Designing a minibinder against a D15 domain-containing protein

A protein surface built from β-strands and loops poses a mixed chemical problem. Its nonpolar side chains favor burial, while its charges and exposed backbone groups give up water cheaply only when a partner supplies something in its place. Here the surface belongs to a bacterial surface antigen (D15) domain-containing protein from a Verrucomicrobiota bacterium, and the partner is a 72-residue minibinder. Every structure and effect on binding described here is computed, not measured.

Target sequence: MRESPYVNPRGFLVGNTLDVASSALGSDIEFIRGTMRVGYYLPFGPKPLTPGVVEDQPTGTPLQHWFQQSSVAFGARAGIIHSLTDSGSDEATAIPIDERFFNGGATTVRSFAERDLGPHDNHGHPVGGEFFTVFNVEYTFPIFGELQGAVFTDAGNLLPTSEDIGLNDMRYAIGAGLRYKLPVGPIRLDYGVNPDPHEFEDFGAFHFSFGFAF

Starting binder: GEIYIIIIKDEDGNISTIKILIIDDDGLFIPNIFEITLDDDGSSVRIRLTNDIIYYEDPEEQKEKIIEDFLN

Here is the predicted structure of the unmutated complex.
């Protein structure tokens, strides 16, 4: 995910995090958590000669101008948590809920309400997972002024244990949205459709957000 | 390269977080951020290593942006 709303990215990003949690002063290490993200961002227009300055009136056909103001973005993320104390032991070795991964929502798989993709308890509450993936493709195009449209597809999963790594139980989103560009970042309105809803899954979800989707 | 260090203290004046940014000055900026966080009672330590490789068409703008984000 992009940290700064005023950078207009063109190129690629690879980000990694590694977290090690242990009790201080020699206590056992309780878990290791790692994430990786990649992004590839392709604006179709030429790089501005001066950032934020519109040059002379654009040339070419209206369709060529439309494509020159459009862009495509690709994103992929994955993460894993592994407990270091003892696998299969009592609750004292369980990963704390605030350290677990969650999936679904405005910046992940947009056919789901926030955190609603993945395992749930007997009361229907999300409980998180130890392994996830997210994949995103989005095409953004001008409508008028600062208003842009977007179409997107998302895919992702959230597996309850890091002992079963893979692309099992993938969930999908296909959708469209609006972006309104502001100096501090875009405002987004997205609707994602779940093309293959499982039992108790909604048909889709709306998201109203600030910032980039990925 | 350049090194930036932020030390964050809790309400009692004890160090709670140390953030370190290391920037290589070649044409492709590879920031390394280490963050060490201690619980209030010192019973656990979290160490986070973040490594982002970002390629933009304007390396100087990228560098300034990374430094600004780290400091804020």
């Amino acid at each position: 995910m992009r940290e700064s709303p005023y950078v207009n990215p063109r190129g690629f990003l690879v980000g990694n995090t590694l977290d090690v949690a242990s009790s201080a002063l020699g206590s056992d290490i309780e878990f290791i958590r790692g994430t990786m993200r990649v992004g590839y961002y392709l604006p179709f227009g030429p790089k501005p000669l001066t950032p934020g300055v519109v040059e002379d009136q654009p040339t070419g056909t209206p369709l060529q101008h439309w494509f020159q103001q459009s862009s495509v973005a690709f994103g992929a993320r994955a993460g894993i948590i592994h407990s270091l104390t003892d696998s299969g032991s009592d609750e004292a070795t369980a990963i704390p809920i605030d350290e677990r991964f969650f999936n679904g929502g405005a910046t992940t798989v947009r056919s789901f309400a926030e955190r609603d993709l993945g395992p749930h308890d007997n009361h229907g509450h999300p409980v998180g997972g130890e392994f996830f993936t997210v994949f995103n493709v989005e095409y953004t195009f001008p409508i008028f002024g600062e208003l842009q449209g977007a179409v997107f597809t998302d895919a992702g999963n959230l597996l309850p244990t890091s002992e079963d790594i893979g692309l099992n139980d993938m969930r999908y989103a296909i959708g469209a949205g609006l972006r309104y560009k502001l100096p501090v970042g875009p405002i987004r309105l997205d609707y994602g459709v779940n093309p293959d809803p499982h039992e108790f899954e909604d048909f889709g979800a709306f998201h109203f957000s600030f910032g980039f989707a990925f | 390269g350049e090194i930036y260090i932020i030390i964050i203290k809790d309400e009692d004046g004890n160090i709670s977080t140390i953030k370190i940014l290391i920037i290589d000055d070649d044409g492709l900026f590879i920031p390394n951020i280490f963050e060490i966080t201690l619980d209030d009672d010192g019973s656990s330590v979290r160490i986070r290593l973040t490594n982002d490789i970002i390629y933009y068409e304007d390396p100087e703008e990228q560098k300034e942006k990374i430094i600004e984000d780290f400091l804020n």

The starting binder has no reliable modelled position on the target, so none of its residues can be assigned a contact. The first design makes the changes I47N and Y56Q in the binder's fourth strand and E68V in its helix. Together they are predicted to impair binding, and the placement stays uncertain. Asparagine suits a strand less well than isoleucine, which may contribute.

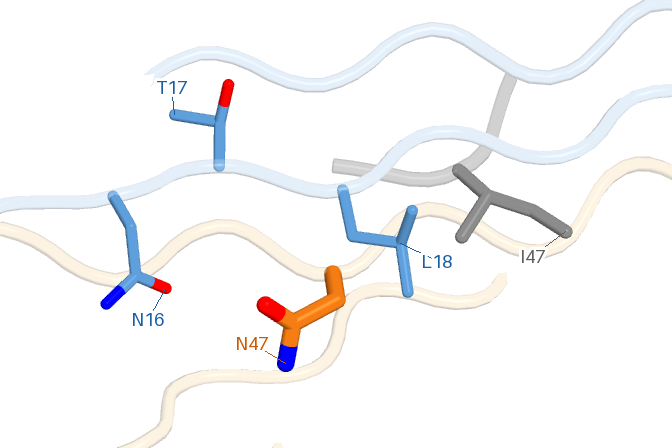
Binder change I47N, with the old binder laid onto the new pose, the old side chain in gray, the new one in orange, and target Asn16, Thr17 and Leu18 in blue. Dashes in these pictures mark polar contacts in a single prediction; a bond that most other predictions lack is treated as absent in the text.

Again from the starting binder, R46L and L49H remove a charge at one position of the fourth strand and add a polar ring at another. The pair is predicted to impair binding and is dropped. There are no trustworthy contacts to explain why.

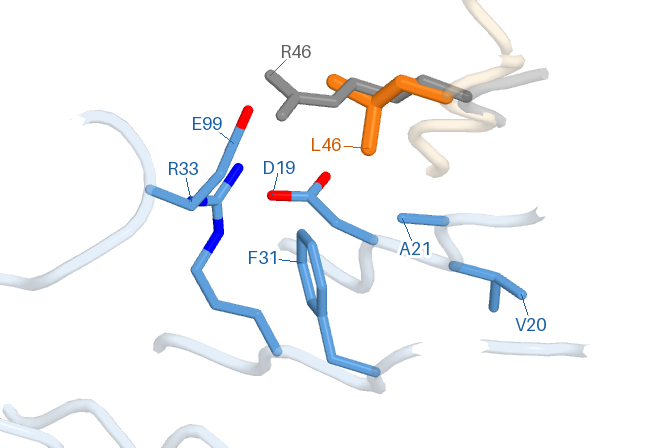
Binder change R46L, shown with target Asp19, Phe31, Arg33 and Glu99.

The next design combines G42A in a loop, N51D in the fourth strand and E68I in the helix. Predicted binding is impaired relative to the start, and the binder still finds no definite seat on the target.

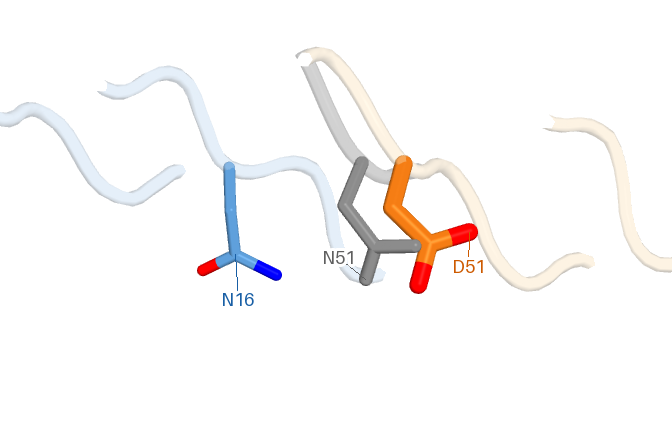
Binder change N51D, shown with target Asn16.

V45T, R48M and I54F all fall in the fourth strand, adding a hydroxyl, removing a positive charge and introducing an aromatic ring. This set is also predicted to impair binding. With the complex unresolved, the loss cannot be traced to any one of them.

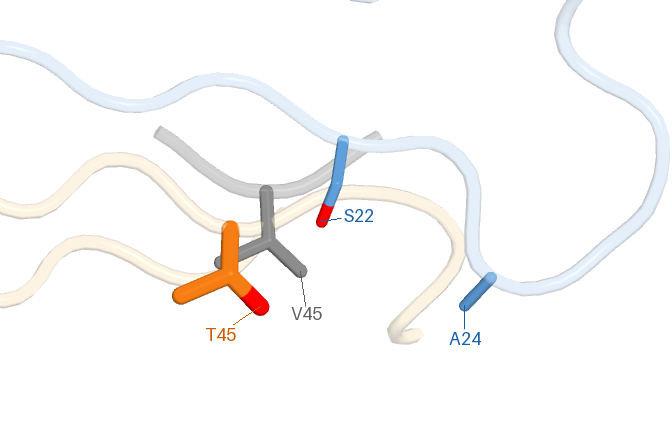
Binder change V45T, shown with target Ser22 and Ala24.

I54K puts a charge in place of a nonpolar strand residue, while Q62I makes a helix position nonpolar. The prediction is impaired binding, again without a dependable arrangement of the two proteins. The starting binder remains the best design so far.

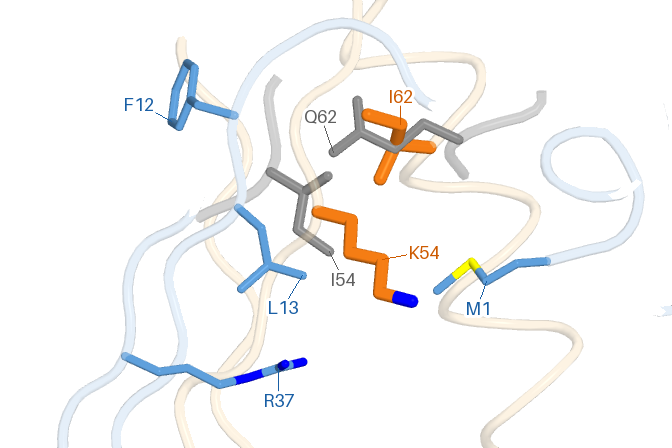
Binder changes I54K and Q62I, shown with target Met1, Phe12, Leu13 and Arg37.

Another design pairs N51T and I53A in the strand with E61S in the helix. Predicted binding is about the same as at the start. The docking remains undefined, and the changes are not kept.

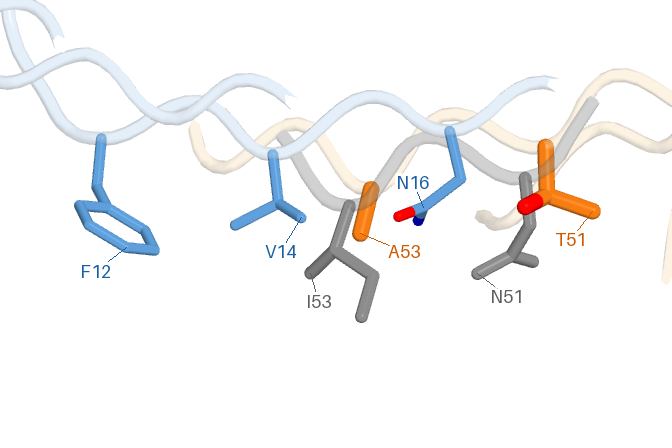
Binder changes N51T and I53A, shown with target Phe12, Val14 and Asn16.

G42Y gives a loop glycine a large ring, and D52N neutralizes a strand aspartate while keeping its shape. They are predicted to leave binding essentially unchanged and are set aside. In a binder with no settled position, this says little about what either site would prefer in a formed interface.

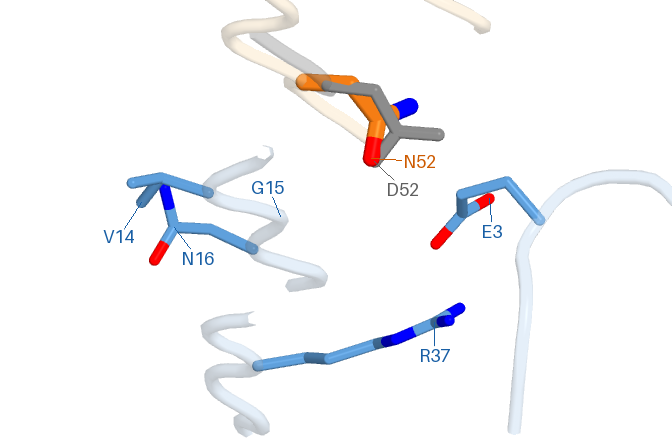
Binder change D52N, shown with target Val14, Gly15, Asn16 and Arg37.

R46Q removes a positive charge from the strand, and K65R exchanges one basic side chain for another in the helix. The combination is predicted to impair binding and yields no reliable contacts. Both designs that replace binder Arg46 fare worse, which hints that it is useful, although neither changes it alone.

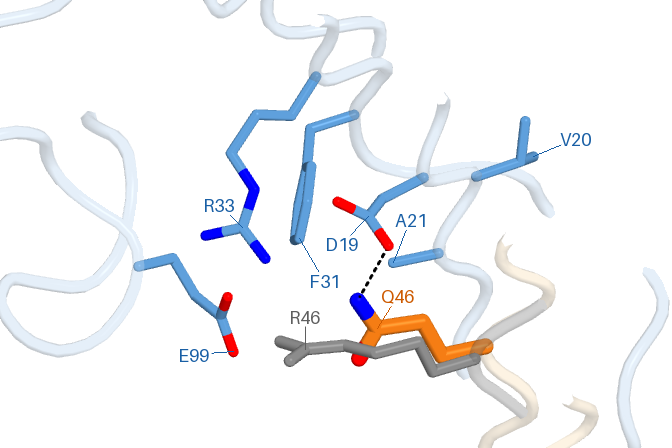
Binder change R46Q, shown with target Asp19, Phe31, Arg33 and Glu99.

D52Y and E68V replace two acidic residues of the starting binder with an aromatic and a branched nonpolar one. There is little predicted effect on binding, the placement is still ambiguous, and neither is carried forward.

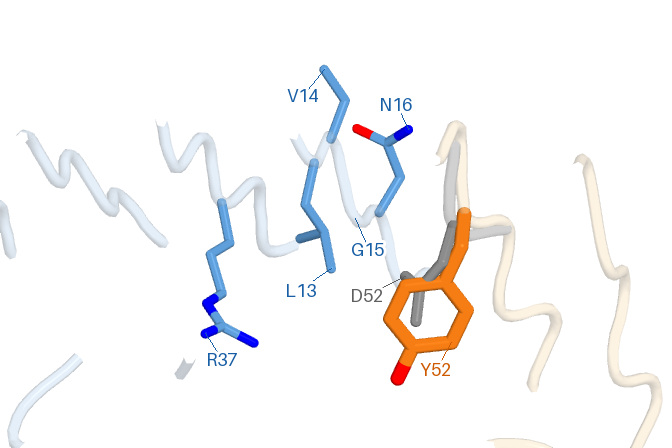
Binder change D52Y, shown with target Leu13, Val14, Asn16 and Arg37.

I47T makes a strand position more polar, while E57K in the following loop and K65D in the helix each reverse a charge. Binding is predicted to be impaired, with no clear interface to show the cause. The starting binder is still the best design so far.

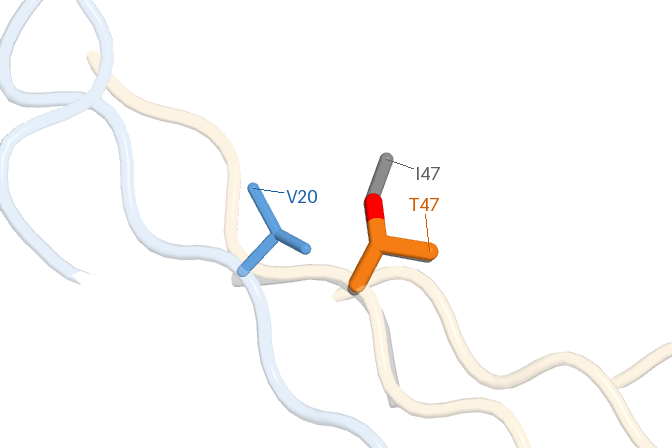
Binder change I47T, shown with target Val20.

Y56S shrinks the residue at the end of the fourth strand, and E60D shortens an acidic side chain in the helix. Neither old residue has an assignable contact. This design is predicted to improve binding and becomes the best design so far.

The binder now takes a well-defined position in the model. Its Ser56 only grazes target Pro9 and Arg10, and its Asp60 makes no lasting contact, so direct interactions hardly explain the gain. Removing the bulky tyrosine may let the strand end settle against the target loop, but the two changes are not tested separately.

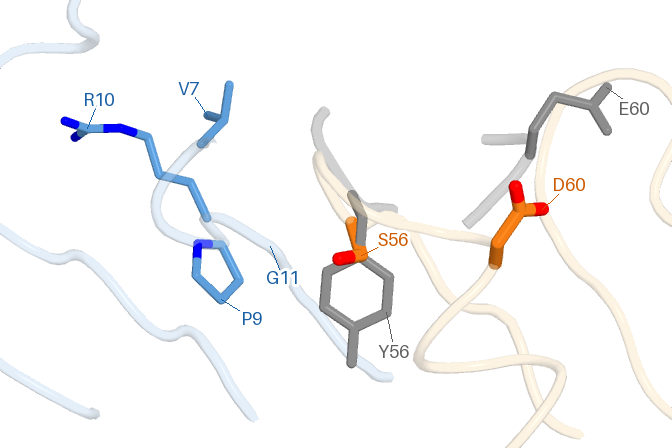
Binder changes Y56S and E60D, shown with target Val7, Pro9, Arg10 and Gly11.

On this new background come D52Q and E57Y. Binder Asp52 rests against target Leu13, and binder Glu57 lies along target Arg10 and forms a salt bridge with it. The changes are predicted to impair binding severely, and the defined placement is lost. Giving up two negative charges, including the salt bridge, is a possible cause, though the pair does not show which change is responsible. Both are discarded.

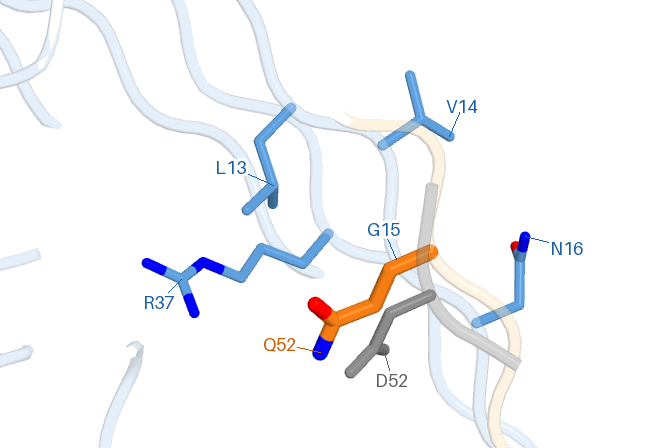
Binder change D52Q, shown with target Leu13, Val14, Asn16 and Arg37.

From the same parent, the next design combines P31K, D52E and E57Y. Binder Pro31, in the third strand, has no persistent target contact, while Asp52 and Glu57 meet target Leu13 and Arg10 as before. The result is a large predicted improvement in binding, and all three changes pass into the best design so far.

Binder Tyr57 makes a backbone-to-backbone hydrogen bond with target Arg10, nestles against Arg10, Gly11, Leu42 and Pro43, and hydrogen-bonds to Tyr40. Binder Glu52 keeps the contact with target Leu13, and Lys31 merely brushes target Glu3 and Ser4. Elsewhere, binder Gln62 gains hydrogen bonds to the target backbone at Asn8 and Pro9, binder Thr50 takes over from Arg48 against target Thr17, and binder Tyr55 stops packing against target Phe12.

The new ring plausibly repays the lost salt bridge by covering nonpolar surface that glutamate suits poorly. Yet the preceding design also has Tyr57, so any benefit depends on context. The difference lies in glutamate rather than glutamine at position 52, in Lys31, or in both, and their contacts do not settle which.

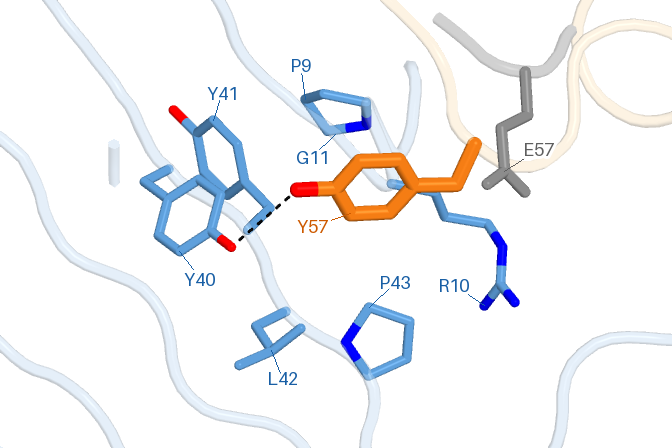
Binder change E57Y, shown with target Arg10, Gly11, Tyr40, Leu42 and Pro43.

Y55W, E61A and Q62I follow. Binder Tyr55 pairs its backbone with that of target Phe12, and binder Glu61 lightly touches target Arg10. Binder Gln62, besides its hydrogen bonds, leans on target Pro9 and Arg10. These changes are predicted to improve binding and are kept.

Binder Trp55 retains the backbone bond and adds packing against target Phe12. Ile62 gives up the glutamine's hydrogen bonds but covers target Val7 as well as Pro9 and Arg10, while Ala61 stays at the fringe. Binder Ser56 and Tyr57 gain hydrogen bonds to the target backbone at Arg10 and Pro43, respectively, and binder Asp58 comes to rest against Arg10. The bond from binder Tyr57 to target Tyr40 disappears, as does the contact of binder Asp69 with target Val7. Greater nonpolar burial is a likely reason for the gain, but no single change can claim it. Q62I brought no predicted benefit when paired with I54K in the starting binder.

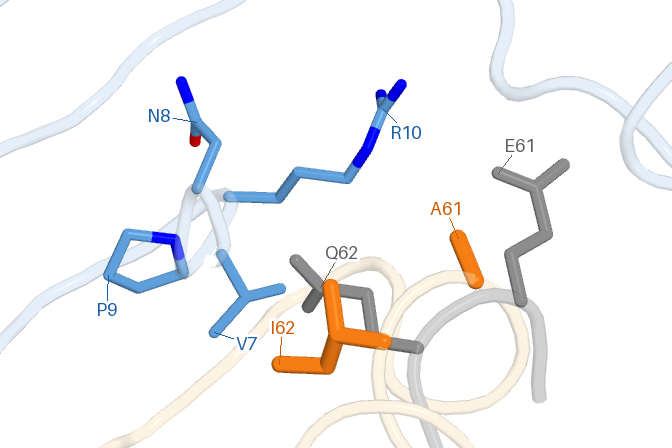
Binder changes Q62I and E61A, shown with target Val7, Asn8, Pro9 and Arg10.

The next design makes G1S, W55Y and E64K. Binder Gly1 and Glu64 have no sustained contact with the target, whereas Trp55 meets target Phe12 through both backbone bonding and packing. Predicted binding is about level with the best design so far, and the changes are not adopted.

Binder Ser1 and Lys64 remain off the interface, and Tyr55 keeps the backbone bond but not the packing. Binder Tyr57 also loses its packing against target Arg10 and Pro43 and its hydrogen bond to Pro43. These contacts appear dispensable, and tryptophan is probably not the main source of the previous gain, unless the other two changes mask a loss.

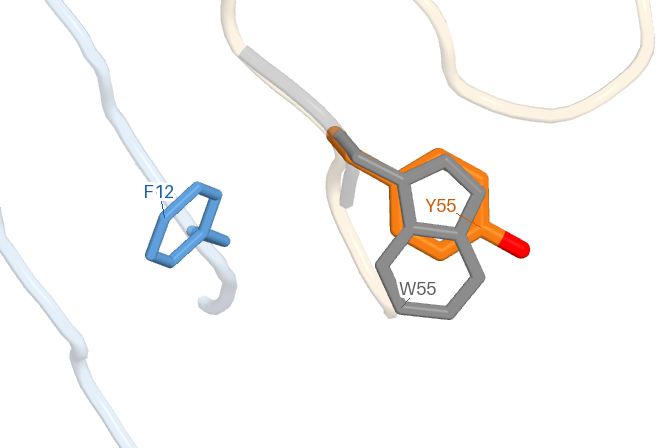
Binder change W55Y, shown with target Phe12.

The best design overall carries P31K, D52E, Y55W, Y56S, E57Y, E60D, E61A and Q62I. Together they are predicted to improve binding greatly over the start, and the interface is modelled with confidence.

Final binder: GEIYIIIIKDEDGNISTIKILIIDDDGLFIKNIFEITLDDDGSSVRIRLTNEIIWSYDPDAIKEKIIEDFLN

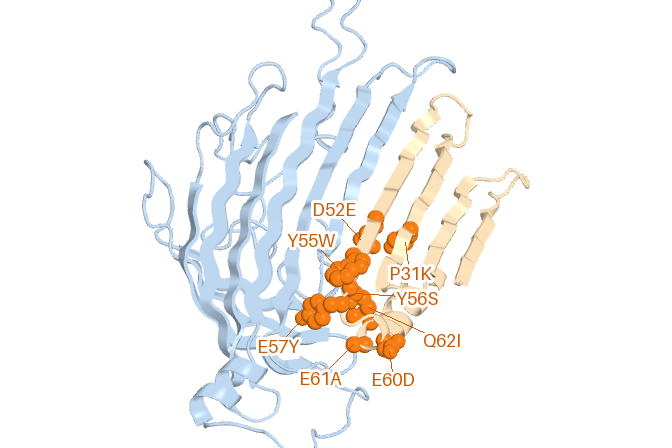
The whole final complex, with the target in pale blue, the binder in pale orange, and side chains that differ from the start as orange spheres.

The predictions favor a binder that lays a strand antiparallel to the target strand running from Phe12 to Ser22. Binder Val45, Ile47, Leu49, Asn51, Ile53 and Trp55 pair their backbones with target Ser22, Val20, Leu18, Asn16, Val14 and Phe12, respectively. In the flanking loops, binder Ser43 and Tyr57 do the same with target Ser27 and Arg10.

Along this strand, the favored design has nonpolar side chains at binder positions 45, 49 and 54, against target Leu25, Leu18, and Pro9 with Leu13. It has an amide at 51 for target Asn16, and arginines at 46 and 48 for salt bridges to target Glu99 and Asp19, although Arg46 also sits near the like charge of target Arg33. These residues are inherited from the start and never tested singly.

Around the target loop from Val7 to Gly11, the predictions favor a combination of a small polar residue at binder position 56, an aromatic at 57 reaching target Leu42 and Pro43, an acid at 58 for target Arg10, and a branched nonpolar residue at 62. Binder Lys65 adds packing against target Tyr6 and Val7 and a hydrogen bond to the backbone of Pro183. Either tryptophan or tyrosine serves at 55. With the caution that every change came in a group, the predictions argue against polar replacements for the strand's nonpolar residues at 45, 47, 49 and 54, against removing its arginines, against a bulky residue at 56, and against neutralizing positions 52 and 57 together.